Engineer: The target is an HNH domain-containing protein from Bacteroidales.

Target sequence: MIDKDRVYTKKVYKIPKTSKKQGVKNRKIAKIKVFLNPVCACKNCNNASVDPAHLLPRSTFPEYYVEEWNLVGMCRFCHNKYDNDLEFRQKQTHLIEIVKAHDELAANRYFRL

Starting binder sequence: PIISEAEYERQSARFDELQAQLDRNYAEGKRRGVKDPGMSTAEDRALRREQLELALIKLAYLMEQRALAAQ

Analyst: All structures and outcomes here are computed predictions, untested by experiment.

Engineer: What happens with serine in place of the binder's Phe15 and lysine in place of Arg66?

Analyst: Phe15, in the first helix, rests on target Ala48 and Val50; Arg66, in the second, has no consistent contact. This design is expected to be a weaker binder, so the start remains the parent. It cannot be placed reliably on the target. Losing the aromatic packing may be responsible, but neither mutation is isolated.

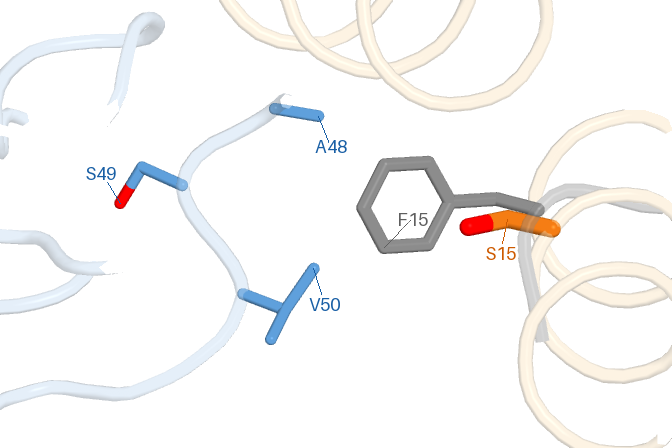
Serine (orange) in place of binder Phe15 (gray), overlaid on the parent's pose beside target Ala48, Ser49 and Val50 (blue). Throughout, dashed lines are the polar contacts of just the one model drawn; some don't hold up in repeat predictions, and the text doesn't count them.

Engineer: What about asparagine in place of Met39?

Analyst: This binder loop residue lies against target Phe77. The mutation is predicted to improve binding greatly, and the design becomes the parent. Asn39 keeps the contact, and binder Asp36 now meets Phe77 too. A shorter, polar side chain may let the loop settle against the ring.

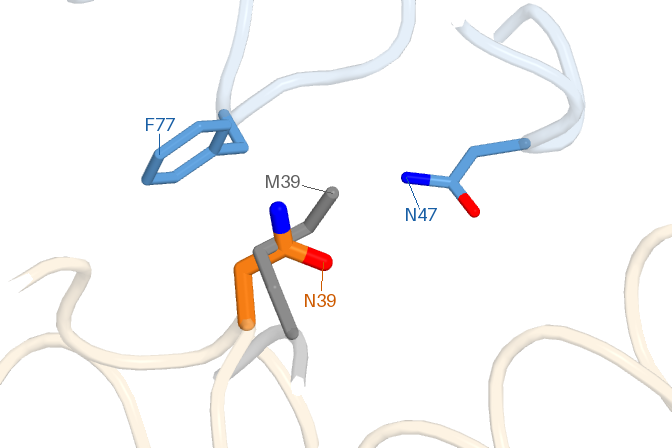
Asparagine in place of binder Met39, with target Asn47 and Phe77.

Engineer: And histidine in place of Leu59?

Analyst: Leu59, on the binder's second helix, touches target Leu36 and Pro38. A stronger binder is expected, and histidine is carried forward. His59 keeps Pro38, binder Leu62 gains target Val34, and binder Arg66 moves from target Leu36 to Phe35. The benefit may come from how the whole helix sits.

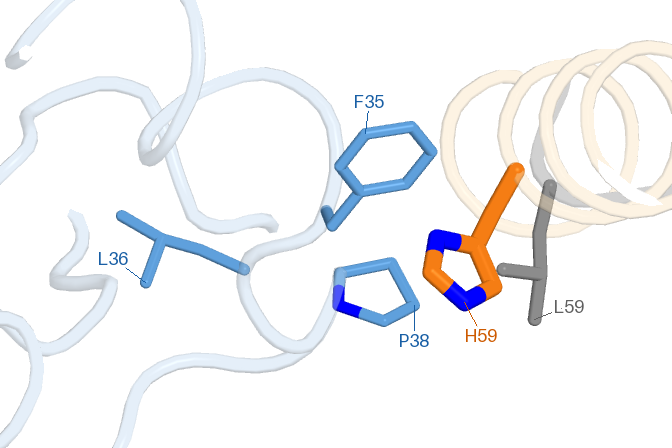
Histidine in place of binder Leu59, with the parent overlaid on the new pose near target Phe35, Leu36 and Pro38.

Engineer: How about aspartate in place of Gln19, with methionine in place of Arg66?

Analyst: Binder Gln19 touches target Val50, and Arg66 touches target Phe35. The pair is predicted to impair binding severely, so the parent stays. Asp19 keeps Val50 and forms a salt bridge with target Arg76, but Met66 has no stable contact. Target Phe77 loses binder Asp36 and Asn39 while gaining Tyr26. The losses may outweigh the new bridge, though either mutation could be responsible.

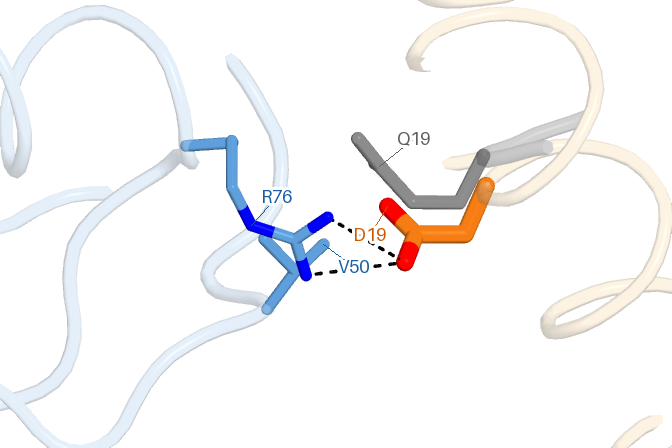
Aspartate in place of binder Gln19, with target Val50 and Arg76.

Engineer: What does glutamate in place of Gln19 do?

Analyst: Here too the binder's glutamine starts against target Val50. Predicted binding is about the same, and the parent is kept. Glu19 holds Val50 and pairs with target Arg76, while binder Asn39 gains a hydrogen bond to target Asn47. The cost of taking the charges out of water may cancel their attraction.

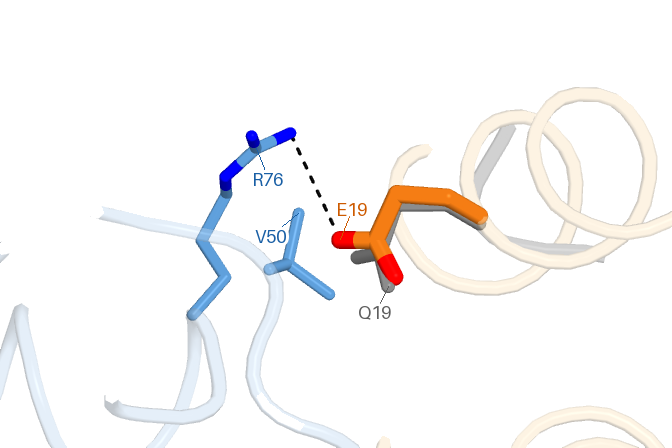
Glutamate in place of binder Gln19, with target Val50 and Arg76.

Engineer: And asparagine in place of Arg48, plus methionine in place of Leu62?

Analyst: These binder residues touch target Asn47 and Val34, respectively. The design is expected to be a stronger binder and becomes the parent. Both contacts persist. Elsewhere, binder Asp36 gains a salt bridge to target Lys81, Asn39 a hydrogen bond to target Asn47, and His59 a contact with target Phe35. That suggests a better overall fit, which cannot be credited to either mutation alone.

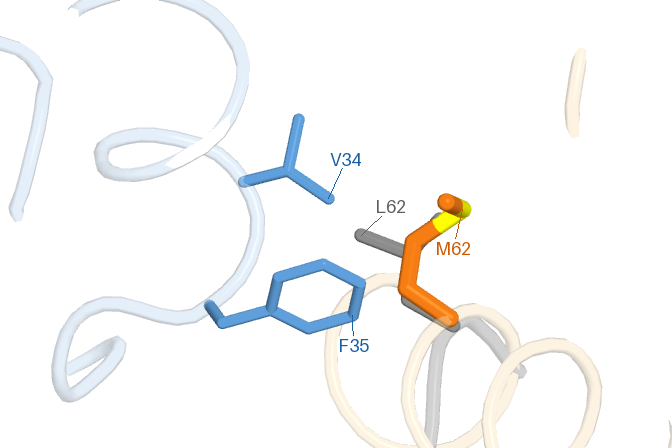
Methionine in place of binder Leu62, with target Val34 and Phe35.

Engineer: What about phenylalanine in place of Gln19 and threonine in place of Asp36?

Analyst: Binder Gln19 now touches target Val50 and Arg76, while Asp36 engages target Phe77 and Lys81. A much weaker binder is expected, so neither is kept. Phe19 retains both partners, but Thr36 loses the salt bridge and only grazes Phe77. Binder Asn39 loses its contacts, Tyr26 and Pro37 meet Phe77 instead, and Leu52 replaces Phe15 on target Ala48. The loop seems to shift, though the two mutations' effects cannot be separated.

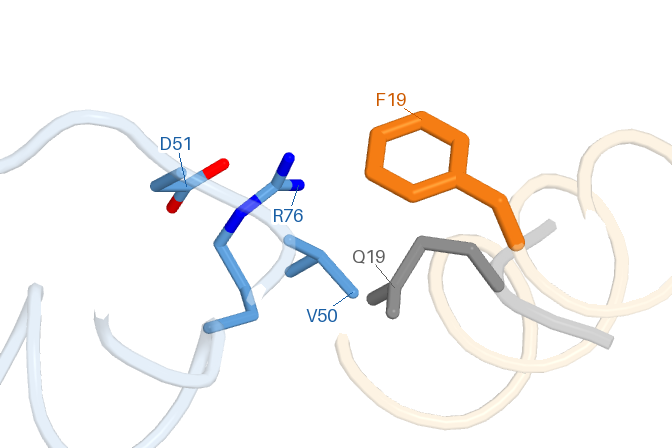
Phenylalanine in place of binder Gln19, with target Val50, Asp51 and Arg76.

Engineer: How does valine in place of Leu52 fare?

Analyst: Binder Leu52 only brushes target Pro38, Val39, Asn46, Asn47 and Ala48. Binding is predicted to be essentially unchanged, and the parent stands. Val52 settles on Ala48 and the second helix gains other contacts, but binder Asp36 loses its salt bridge. These changes may balance.

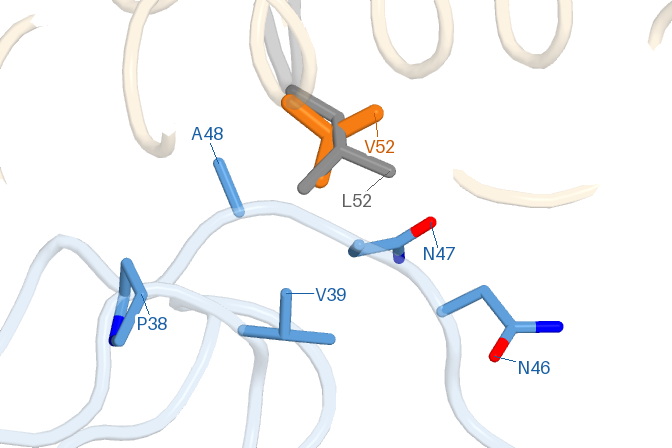
Valine in place of binder Leu52, with target Pro38, Val39, Asn46, Asn47 and Ala48.

Engineer: And phenylalanine in place of Arg66?

Analyst: Binder Arg66 lies against target Phe35. This mutation is predicted to impair binding, so arginine stays. Phe66 touches both Val34 and Phe35 on the target, so the contacts do not explain the decline.

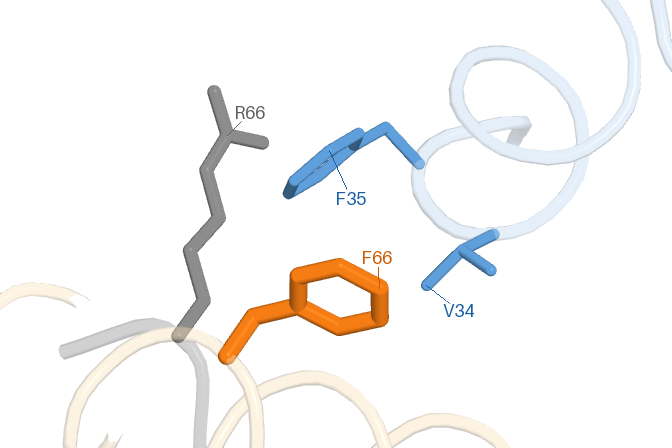
Phenylalanine in place of binder Arg66, with target Val34 and Phe35.

Engineer: What happens with isoleucine in place of Gln51?

Analyst: Gln51, in the binder's second helix, sits against target Ala48. The design is expected to be a far weaker binder and is dropped. Ile51 hardly reaches Ala48. Despite some new contacts elsewhere, binder Phe15, Gln19 and Asp36 lose target Ala48, Arg76 and Phe77, respectively. A side chain branched near the backbone may fit poorly here and unsettle the interface.

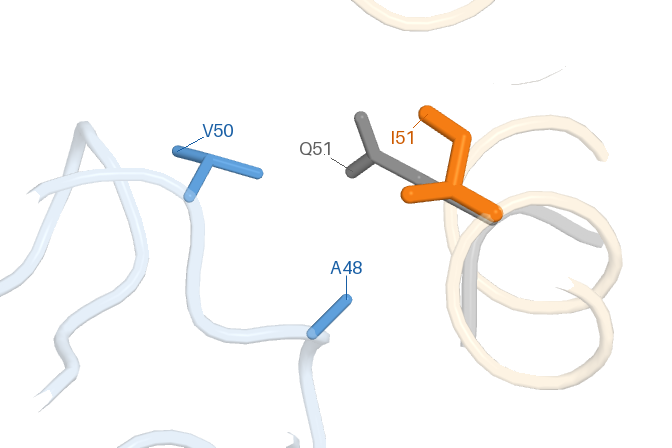
Isoleucine in place of binder Gln51, with target Ala48 and Val50.

Engineer: And valine in place of Gln51?

Analyst: This alters the same contact with target Ala48. It is predicted to impair binding sharply, leaving the parent in place. Val51 only skims Ala48, binder Phe15 and Gln19 lose the same partners, and Asp36 loses its salt bridge. Both replacements are branched and nonpolar, suggesting that glutamine's reach or polar tip matters.

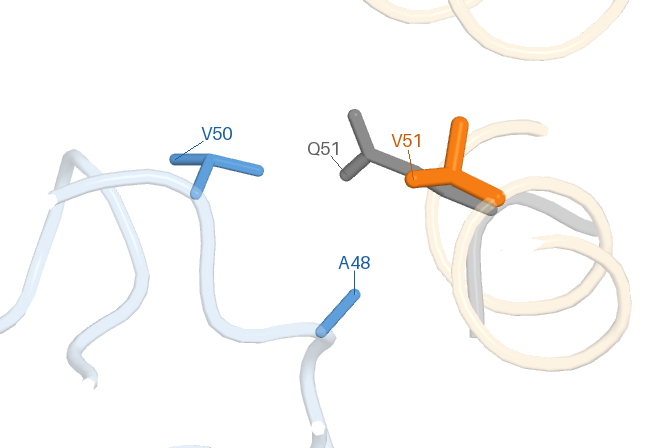
Valine in place of binder Gln51, with target Ala48 and Val50.

Engineer: What about glycine in place of Ala55?

Analyst: Binder Ala55 makes marginal contact with target Pro38 and Ala48. Expected binding is much the same, and alanine is retained. Gly55 just grazes Pro38, so the missing methyl group probably contributes little.

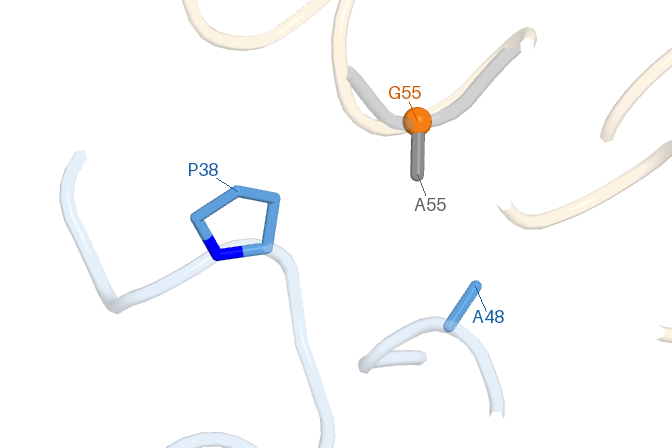
Glycine in place of binder Ala55, with target Pro38 and Ala48.

Engineer: How about serine in place of Leu52?

Analyst: Binder Leu52 lies loosely by target Pro38, Val39 and Asn46 through Ala48. No real change in binding is predicted, so the parent remains. Ser52 hydrogen-bonds to the backbone of Asn46 and touches Ala48, while binder Gln19 loses target Arg76. With leucine, valine and serine performing alike, this position appears tolerant.

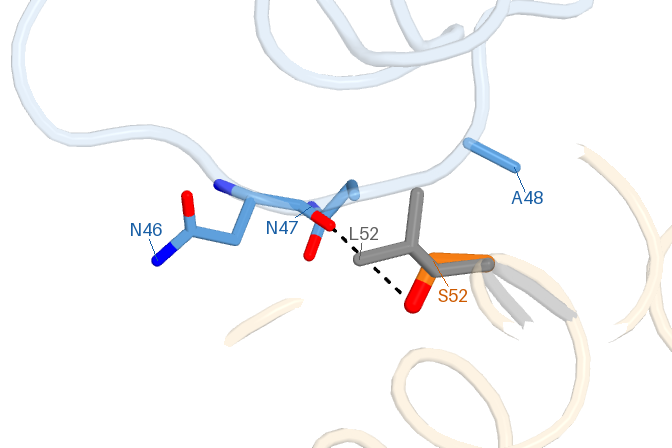
Serine in place of binder Leu52, with the parent overlaid on the new pose near target Asn46, Asn47 and Ala48.

Engineer: What of glutamate in place of Gln19, together with glutamine in place of Asp23?

Analyst: Binder Gln19 touches target Val50 and Arg76, and Asp23, a helical turn away, forms a salt bridge with that arginine. A much weaker binder is expected, and the pair is dropped. Glu19 keeps only Val50, Gln23 scarcely reaches Arg76, and binder Asp36 leaves target Phe77. Losing Asp23's charge is the likely cause, since Glu19 alone makes little difference, albeit in an earlier parent.

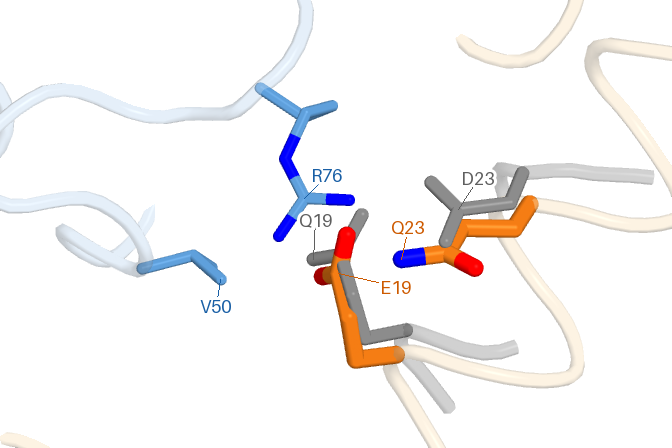
Glutamate in place of binder Gln19 and glutamine in place of Asp23, with target Val50 and Arg76.

Engineer: And phenylalanine in place of His59?

Analyst: Binder His59 rests on target Phe35 and Pro38. The design is expected to bind about as well as the parent, which stays. Phe59 keeps both contacts, although binder Asp36 loses its salt bridge. Either flat ring seems to suit this surface.

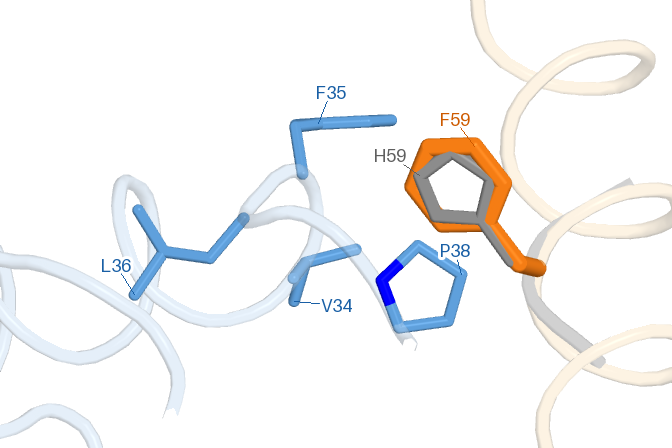
Phenylalanine in place of binder His59, with target Val34, Phe35, Leu36 and Pro38.

Engineer: What about glutamine in place of Leu52 and leucine in place of Arg66?

Analyst: Binder Leu52 skims the target loops around Pro38 and Asn47, and Arg66 touches target Phe35. Together the mutations are predicted to impair binding, and neither is kept. Gln52 stays peripheral and Leu66 keeps Phe35, but binder His59 loses that ring, and Met62 moves onto it from target Val34. Every design replacing Arg66 fares worse, which points toward that mutation, though this pair cannot establish it.

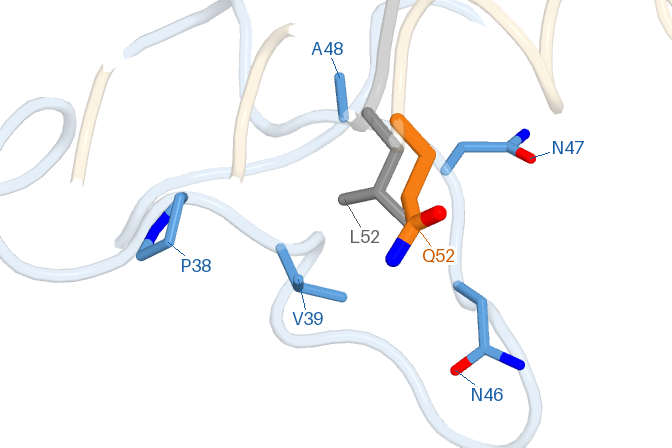
Glutamine in place of binder Leu52, with target Pro38, Val39, Asn46, Asn47 and Ala48.

Engineer: Which design comes out best overall?

Analyst: The one with asparagine in place of both Met39 and Arg48, histidine in place of Leu59, and methionine in place of Leu62. It is expected to be a far stronger binder than the start, and its interface is predicted with confidence.

Its sequence: PIISEAEYERQSARFDELQAQLDRNYAEGKRRGVKDPGNSTAEDRALNREQLELALIKHAYMMEQRALAAQ

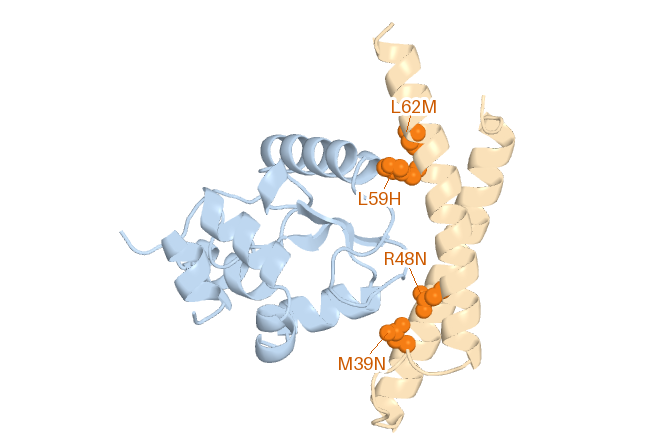
The final complex, with the target pale blue, the binder pale orange, and side chains that differ from the start as orange spheres.

Engineer: What does this target want from a binder?

Analyst: On the binder's first helix, the predictions favor aromatic Phe15 against target Ala48 and Val50, glutamine or glutamate at 19, and acidic Asp23 opposite target Arg76. In the loop, they favor short, polar Asn39 and Asp36 around target Phe77, although the bridge to target Lys81 appears dispensable.

On the second helix, they favor Gln51 against target Ala48 and a ring at 59 against target Phe35 and Pro38. Binder Leu56, Met62, Met63 and Arg66 also cover the target's hydrophobic patch of Val34, Phe35 and Pro38. Asn48, beside target Asn47, is supported only jointly with Met62, while positions 52 and 55 tolerate smaller residues.

The predictions argue against isoleucine or valine at 51 and against replacing Arg66. From paired mutations only, they also discourage giving up Phe15, Asp23 or Asp36. An added salt bridge or hydrophobic contact does not by itself mean stronger predicted binding.